Side-chain substitutions in a minibinder against an Aspergillus luciferase domain-containing protein

The site on this luciferase domain-containing protein from Aspergillus posed a mixed chemical problem. Hydrophobic side chains lay among charged residues and exposed loop backbone, so a binder had to cover nonpolar surface while accommodating the polar groups beside it.

Target sequence: MTSTAIYERRIAAGETTSFMTEDIDTLLGNLKRERATVGPHYVPILDTSFYALATRNSDIIKLAESKLELHANAIFLATESLVHRTDTTRRLQGECVHIHRLKDYSLHMVLSAVDCKKVFDAGWGQRHAFSGVTIPKVLTGGRGIDLPSEYVLIYAPRTEEEVTLVMGLIMASVRYLSGAEVQ

Starting binder sequence: MIEVRDEEEVEKYLKIMIKLAKAYKEILKENYSEEEVKDKQYDFFLFMRSEFEQYILEKVEEMLKQ

In silico complex, binder last:
Amino acid sequence: MTSTAIYERRIAAGETTSFMTEDIDTLLGNLKRERATVGPHYVPILDTSFYALATRNSDIIKLAESKLELHANAIFLATESLVHRTDTTRRLQGECVHIHRLKDYSLHMVLSAVDCKKVFDAGWGQRHAFSGVTIPKVLTGGRGIDLPSEYVLIYAPRTEEEVTLVMGLIMASVRYLSGAEVQ
Amino acid sequence: MIEVRDEEEVEKYLKIMIKLAKAYKEILKENYSEEEVKDKQYDFFLFMRSEFEQYILEKVEEMLKQ
């Protein structure tokens, strides 16, 4: 039994769109991760690429301090209209993705159900510990957080080629949440 | 095959977090404004969430080494 069952059900219910480009889809298949390895692993171009993506797409995304992780910068949807685009983007306050820098350099992001399944089948990710969980208001000072089931952890890239793959997943996340083209 | 997240463990941890958050709120109220208490509770949640995610990650890694 894999952890993809929830995404298979959503796909069967009609969520059939992938937001990965064909070249990233191919790269994911070529770089299948045969073991989940979760130790800290830092590749310096991950940071550079992360910041460059936000700069390159400044009409749709921006960098800001994460709402979901202490002491982390995150990619957010840039405008109020994008933040309020869907119920999911509004509940996340526009946050798309951040890097878990204080720990293991994994990434936490929101992907479509199709892309979650592809990523998990390739060994590149797992459900976030609280994906699909409504966080009780008593825990958040009354703010309330509903983390969607497609909120996932992507394992830290270990090489420049793996950074290319992970950046492709980040772009897929932004496409999914914004509905816009991403460069 | 392997379920990489244990729903029972998530529920147990949420119950622990709720108990701690309530106690923390009562202590904080004696020393901080209502807005400060809300902010501190949010930060505490983010800390506990990060610790639990790391625990789950390590558990998955151990399971897959077998």

The 66-residue binder met the site with two helices and an N-terminal loop. All structures were computed, and every binding outcome came from a prediction, not a measurement. Each design introduced substitutions into the running best binder and was compared with it.

1. L57K replaced a leucine in the binder's second helix that lay against target Val38 and Leu153. Predicted binding was essentially unchanged, and the starting design remained the running best. The lysine formed a salt bridge with target Asp104 and touched Leu153 and Tyr155. The new charge pair may only have balanced the lost hydrophobic contact with Val38.

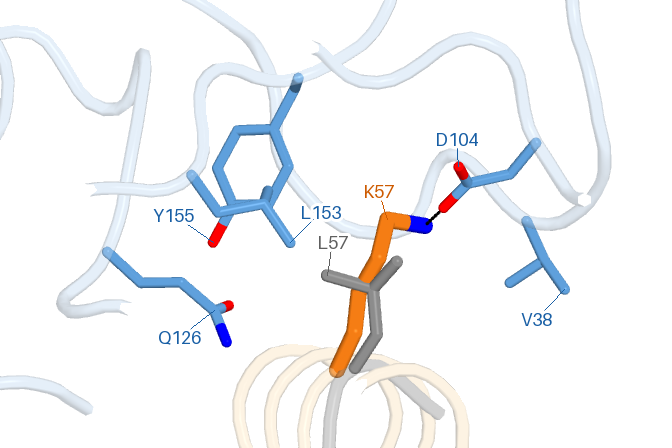
L57K is shown with target Val38, Asp104, Leu153 and Tyr155, the old side chain in gray, the new in orange and the target residues in blue. Throughout, dashed lines are the polar contacts of just the one model drawn; the text counts only contacts that most of the models share.

2. E3P, I18V and F45A altered the binder's loop and both helices. Glu3 had only grazed the target's N-terminus, whereas Ile18 contacted target Pro136, Val138 and Leu139, and Phe45 contacted Ile135, Leu139, Thr140 and Ile145. Predicted binding was far weaker, and the design was dropped. No reliable complex emerged. Removing the phenyl ring from a hydrophobic cluster was a plausible cause, but was not tested alone.

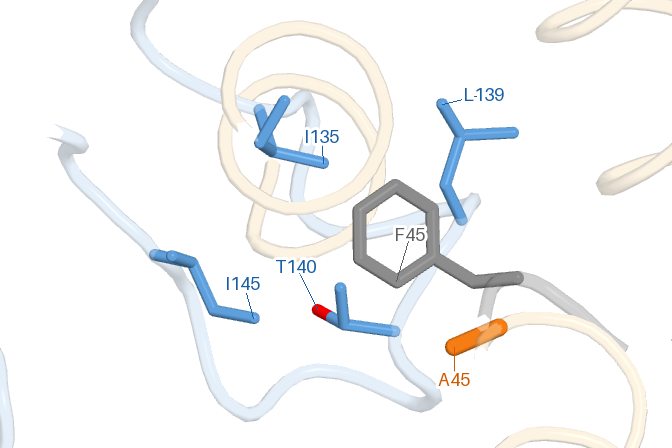
F45A is overlaid on the earlier design's pose, with target Ile135, Leu139, Thr140 and Ile145.

3. S50D and E61D changed the second helix, where Ser50 had hydrogen-bonded to target His100 and Glu61 had rested on target Val38. The design came out ahead in the prediction and became the running best. Binder Asp50 kept the hydrogen bond and touched target Lys103, despite the nearby negative charge of Glu69. Binder Asp61 hydrogen-bonded to the backbone of target Ala36 and Thr37 and to the Thr37 side chain. The shorter acid probably fitted this loop better, though either substitution could have supplied the gain.

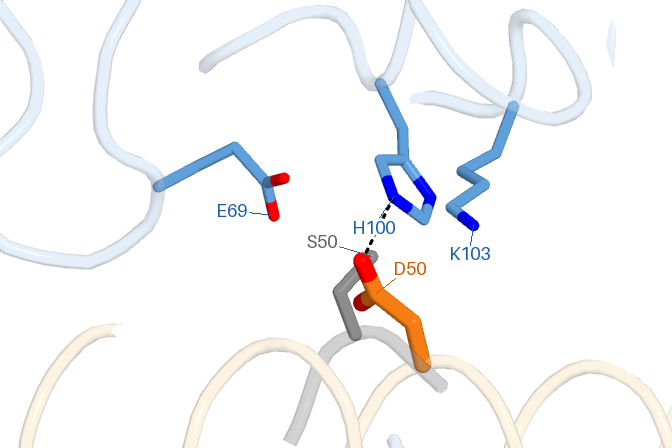
S50D is shown with target Glu69, His100 and Lys103.

4. Q41L replaced a second-helix glutamine that lay against target Gly141. The substitution was predicted to impair binding severely and was not kept. The binder could not be placed with confidence, so contacts offered no explanation. One possibility was that the adjacent target backbone needed a polar neighbor.

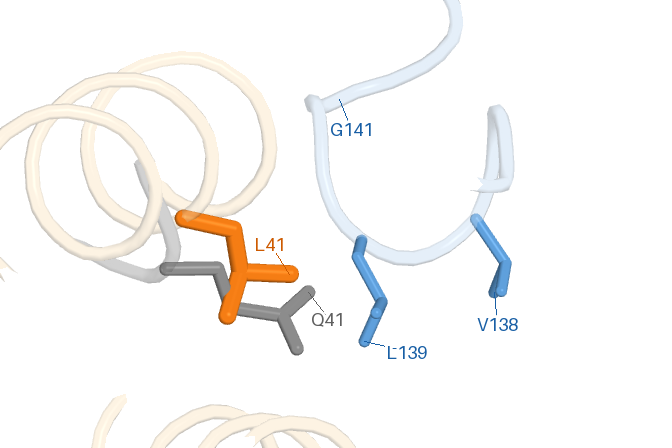
Q41L is shown with target Val138, Leu139 and Gly141.

5. Y42F removed the hydroxyl from a second-helix tyrosine that hydrogen-bonded to the backbone of target Lys67 and touched Thr140, Arg143 and Ile145. Predicted binding was stronger, and the substitution was carried forward. The phenylalanine kept the ring contacts and added target Leu70, suggesting that nonpolar packing was worth more here than the hydrogen bond.

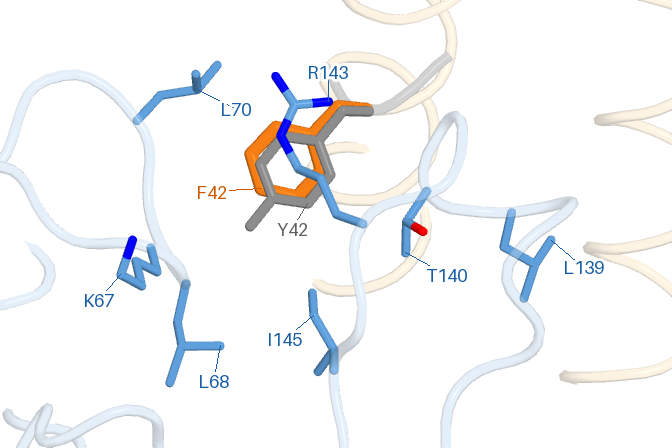
Y42F is shown with target Lys67, Leu70, Thr140, Arg143 and Ile145.

6. F45W and R49G altered adjacent turns of the second helix. Phe45 had contacted target Ile135, Leu139 and Thr140. Arg49 had paired with target Glu69, hydrogen-bonded to the Leu68 backbone and lain against His128 and Phe130. The design fell far behind in the prediction and was discarded. The tryptophan added contact with target Ile145 and a hydrogen bond to the Leu139 backbone, but the glycine merely brushed Phe130. Losing the arginine's network, perhaps with some helix stability, seemed the likelier cause.

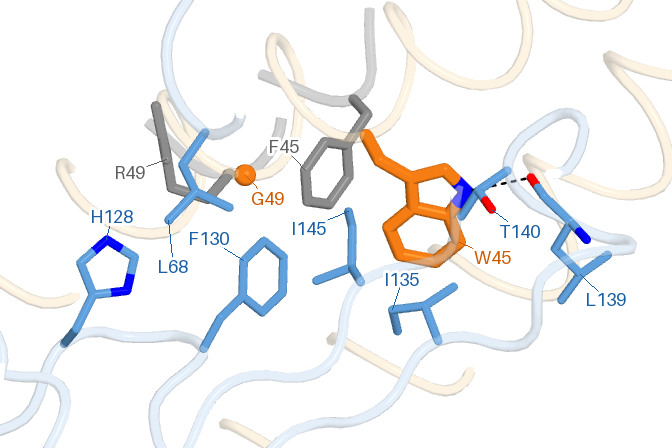
F45W and R49G are shown with target Leu68, His128, Phe130, Ile135 and Leu139.

7. F42Y, D61E and L64R all lay in the second helix. Phe42 had touched target Leu70, Thr140, Arg143 and Ile145, while Asp61 bonded to the target Ala36 backbone and Leu64 touched target Arg35. Predicted binding stayed about level, and none was retained. The tyrosine traded target Leu70 and Ile145 for the Lys67 backbone bond, the glutamate paired with target Arg35, and the arginine bonded to the backbone of target Arg33 and Gly123. These polar additions may have offset poorer ring packing.

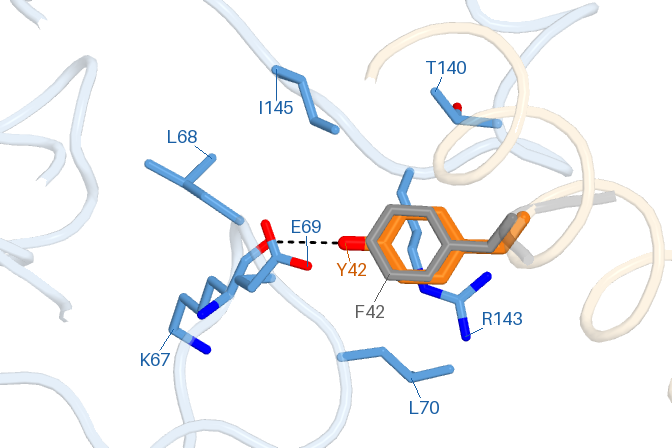
F42Y is shown with target Lys67, Leu70, Thr140, Arg143 and Ile145.

8. L46R replaced a second-helix leucine that rested on target Glu69 and Leu70. It was expected to hurt binding greatly, and the leucine stayed. The prediction gave no dependable arrangement of the two chains. Despite the neighboring acid, the space may have suited only a more compact, nonpolar side chain.

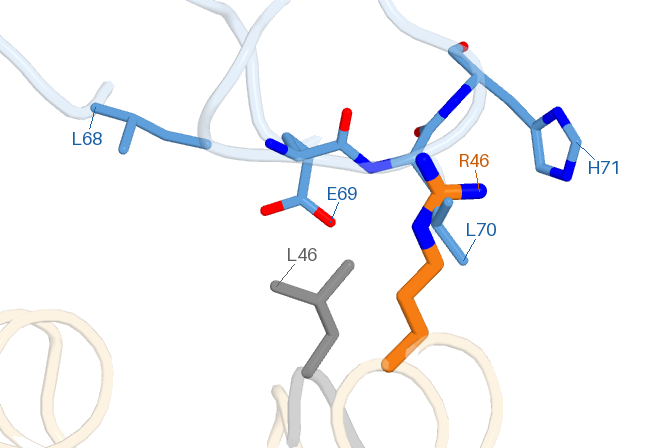
L46R is overlaid on the earlier design's pose, with target Leu68, Glu69, Leu70 and His71.

9. E3D, E53Q and L57K changed the loop and second helix. Glu3 had hydrogen-bonded to target Ser3, Glu53 had touched target Ala129 and Leu153, and Leu57 had contacted target Val38, Leu153 and Tyr155. Predicted binding improved, and all three entered the running best. The aspartate stayed against target Ser3, the glutamine added target His128 and a bond to the Ala129 backbone, and the lysine paired with target Asp104. Since L57K alone had made little difference in design 1, the gain probably involved the others. A neutral amide at binder position 53 may have been easier to bury than an acid.

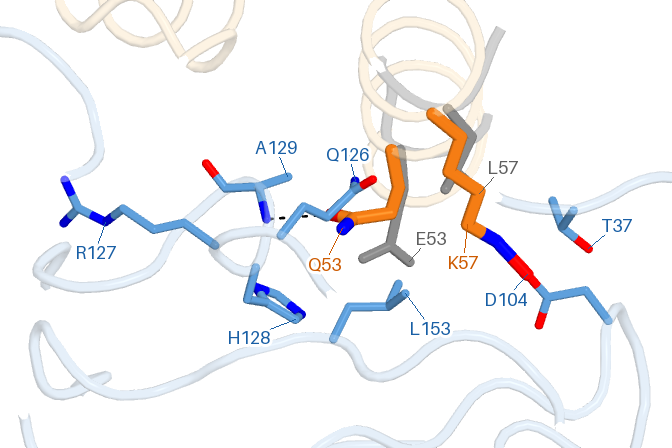
E53Q and L57K are shown with target Asp104, His128, Ala129 and Leu153.

10. Y13F and A21T in the first helix accompanied D43E in the second. Tyr13 had scarcely reached target Phe130, Ala21 had touched target Leu139, and Asp43 had touched target Leu70. The combination was predicted to improve binding and became the running best. The phenylalanine settled against target Phe130, the threonine covered both Val138 and Leu139, and the glutamate remained on Leu70. Fuller hydrophobic coverage was a likely reason, although no substitution was isolated.

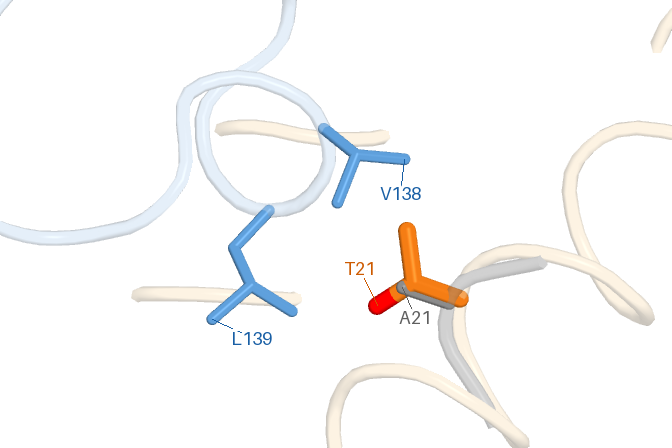
A21T is shown with target Val138 and Leu139.

11. V10L enlarged a first-helix residue that contacted target Phe130. The prediction showed no clear change in binding, so valine was kept. The leucine touched the same ring while binder Phe52 lost contact with it, suggesting that the extra bulk only redistributed the packing.

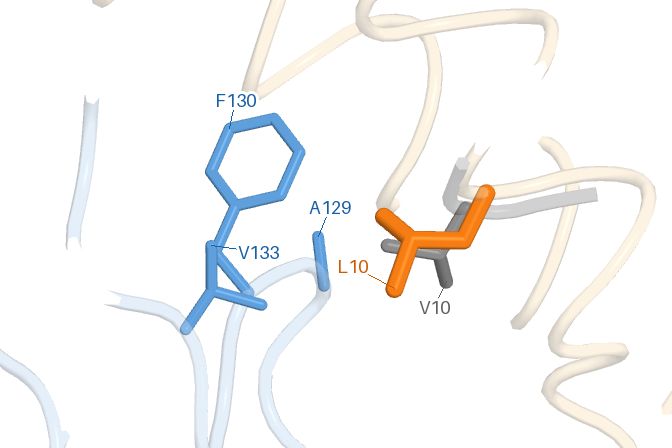
V10L is shown with target Ala129, Phe130 and Val133.

12. Q53W and E58K altered the second helix. Gln53 had contacted target His128, Ala129 and Leu153 and bonded to the Ala129 backbone, whereas Glu58 only skimmed target Thr37. Predicted binding was weaker, and neither was kept. Neither new side chain held a steady contact. Loss of the glutamine's interactions probably mattered more, given how little the glutamate had touched.

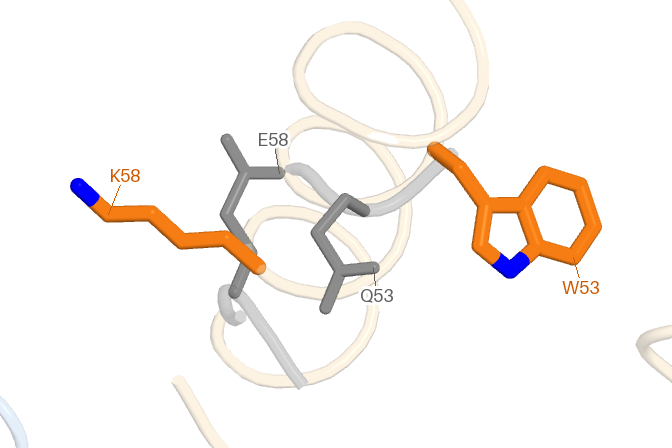
Q53W and E58K are shown with the old binder laid onto the new pose and no target residue close enough to draw.

13. I18F and F42E changed one residue in each helix. Ile18 had lain on target Val138 and Leu139, and Phe42 on target Leu70, Thr140, Arg143 and Ile145. Predicted binding was sharply reduced, and the design was set aside. The binder shifted on the target. Its Phe18 added target Pro136, but its Glu42 made only a salt bridge with target Arg143, which probably could not replace the ring's packing.

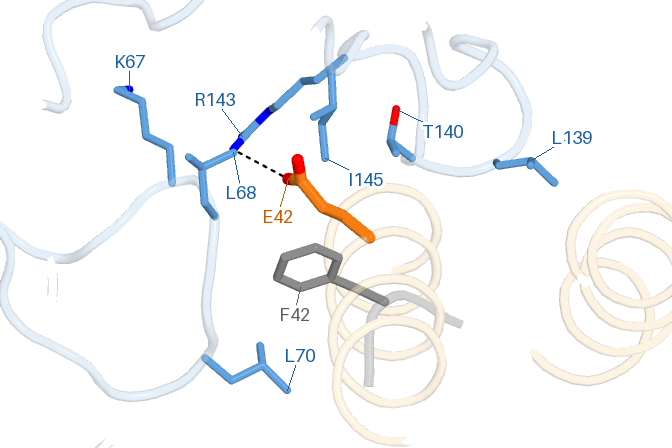
F42E is shown with target Leu70, Thr140, Arg143 and Ile145.

14. D39S, F42Y and D61E spanned the second helix. Asp39 had paired with target Arg143, Phe42 had occupied the patch around target Leu70 and Ile145, and Asp61 had hydrogen-bonded to target Ala36 and Thr37. The design came out far behind in the prediction and was dropped. In a shifted pose, the serine had no lasting contact, the tyrosine exchanged target Leu70 for the Lys67 backbone, and the glutamate hardly reached target Thr37 and Val38. Several losses may have accumulated, without the binder Arg64 that accompanied two of these substitutions in design 7.

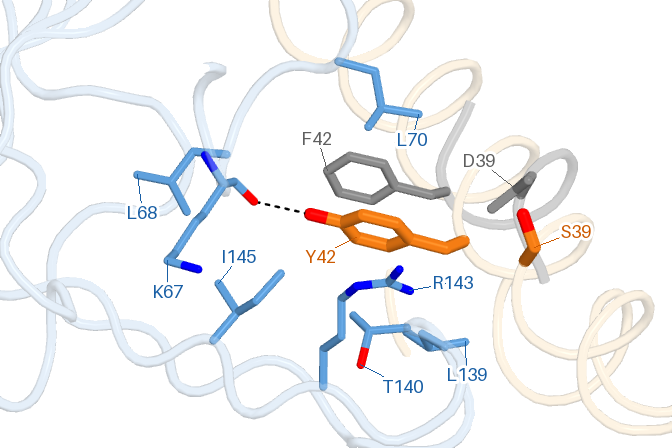
F42Y and D39S are shown with target Lys67, Leu70, Arg143 and Ile145.

15. L20E in the first helix joined E58D and L64R in the second. Leu20 had no consistent target partner, Glu58 grazed target Thr37, and Leu64 touched target Arg35. Predicted binding was about the same, and the running best stood. The new acids gained no contacts. The arginine bonded to the backbone of target Arg33 and Gly123 but left Arg35, possibly an even trade.

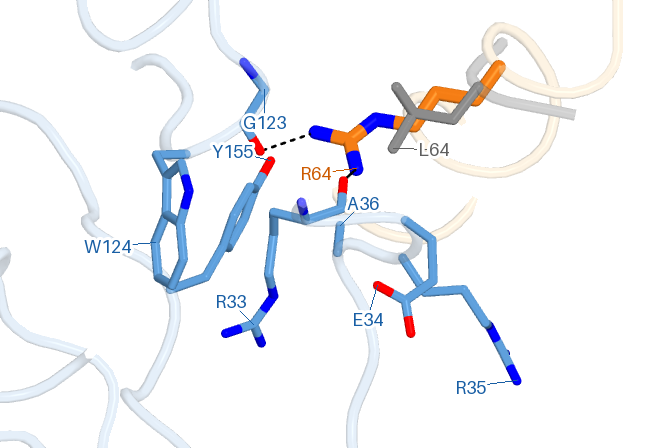
L64R is shown with target Arg33, Arg35 and Gly123.

16. R5L in the loop accompanied F42H and E58H in the second helix. Arg5 had hydrogen-bonded to the backbone of target His128, Ala129 and Ser131 and to the Ser131 side chain. Phe42 had covered its patch around target Leu70, and Glu58 had brushed target Thr37. Predicted binding was much weaker, and none was carried forward. The leucine touched target Arg127 and Ala129 without hydrogen bonds, binder His42 lost target Leu70 and Ile145, and binder His58 found no steady partner. The lost bonds, the reduced packing or both could have been responsible.

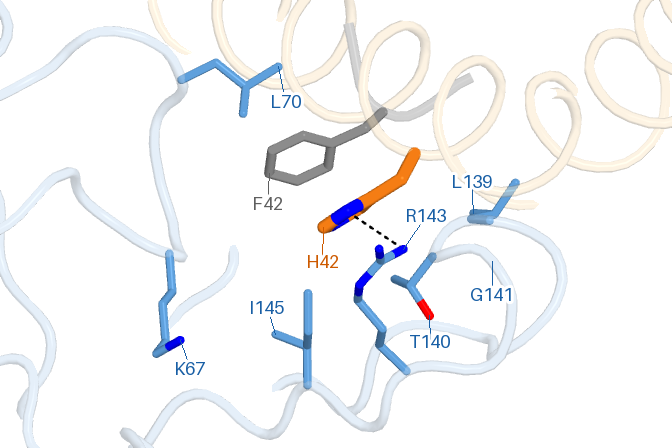
F42H is shown with target Leu70, Thr140, Arg143 and Ile145.

17. D50Q neutralized a second-helix aspartate that hydrogen-bonded to target His100 and sat near the like-charged Glu69. It was predicted to impair binding substantially and was not adopted. The glutamine bonded to target Glu69 instead of His100, and binder Met1 lost contacts with target Thr4, Lys117 and Phe120. Both serine and aspartate had engaged His100, suggesting that this bond mattered more than relief of charge repulsion.

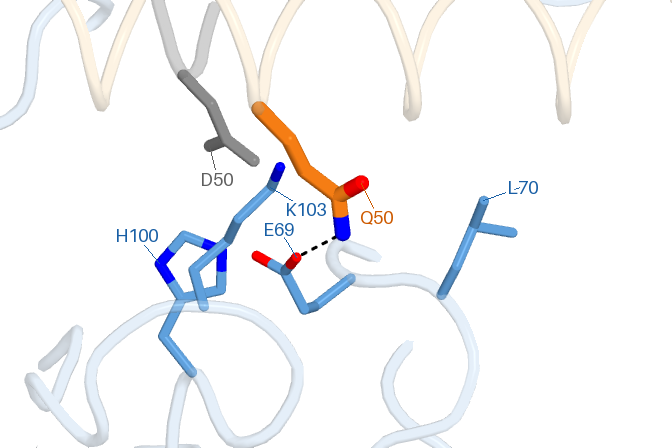
D50Q is shown with target Glu69, Leu70, His100 and Lys103.

18. D39I, E43D and V60W changed second-helix residues that had respectively paired with target Arg143, touched Leu70 and touched Ala36. The set was expected neither to help nor to hurt appreciably and was not kept. The isoleucine lost the salt bridge, the aspartate stayed on target Leu70, and the tryptophan reached target Gln126. The salt bridge therefore appeared dispensable, unless the new packing compensated for it.

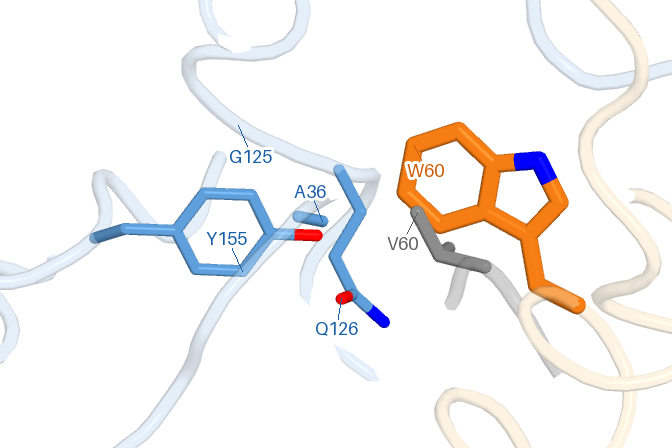
V60W is shown with target Ala36, Gly125, Gln126 and Tyr155.

Design 10 was the best overall, carrying E3D, Y13F, A21T, Y42F, D43E, S50D, E53Q, L57K and E61D. Its interface was modelled with confidence, and its predicted binding was far stronger than that of the starting design.

Final binder sequence: MIDVRDEEEVEKFLKIMIKLTKAYKEILKENYSEEEVKDKQFEFFLFMRDEFQQYIKEKVDEMLKQ

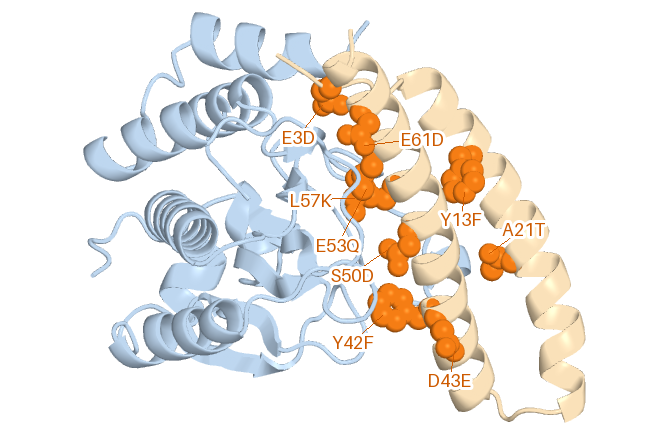
The final complex is shown with the target in pale blue, the binder in pale orange and the side chains that differ from the start as orange spheres.

Overall, the predictions favored broad hydrophobic coverage. Binder positions 10, 13, 14, 17 and 52 gathered around target Phe130, while positions 17, 18, 21 and 45 covered the region around target Leu139. Phenylalanine was preferred at binder position 42, where it reached both target Leu70 and Ile145, with Phe45 and Leu46 alongside it on the helix.

Around this core, the predictions favored polar side chains of suitable reach: binder Arg5 and Gln53 against the backbone around target Ala129, Arg49 against target Glu69, Asp50 against target His100, and Asp61 against target Ala36 and Thr37. Binder positions 10, 43, 57 and 64 tolerated the alternatives tried. The clearest substitutions to avoid, each tested alone, were Q41L, L46R and D50Q. Combined substitutions also argued, less directly, against a polar or charged residue at position 42, a small one at 45, a bulky one at 53, and removal of the arginine at 5 or 49.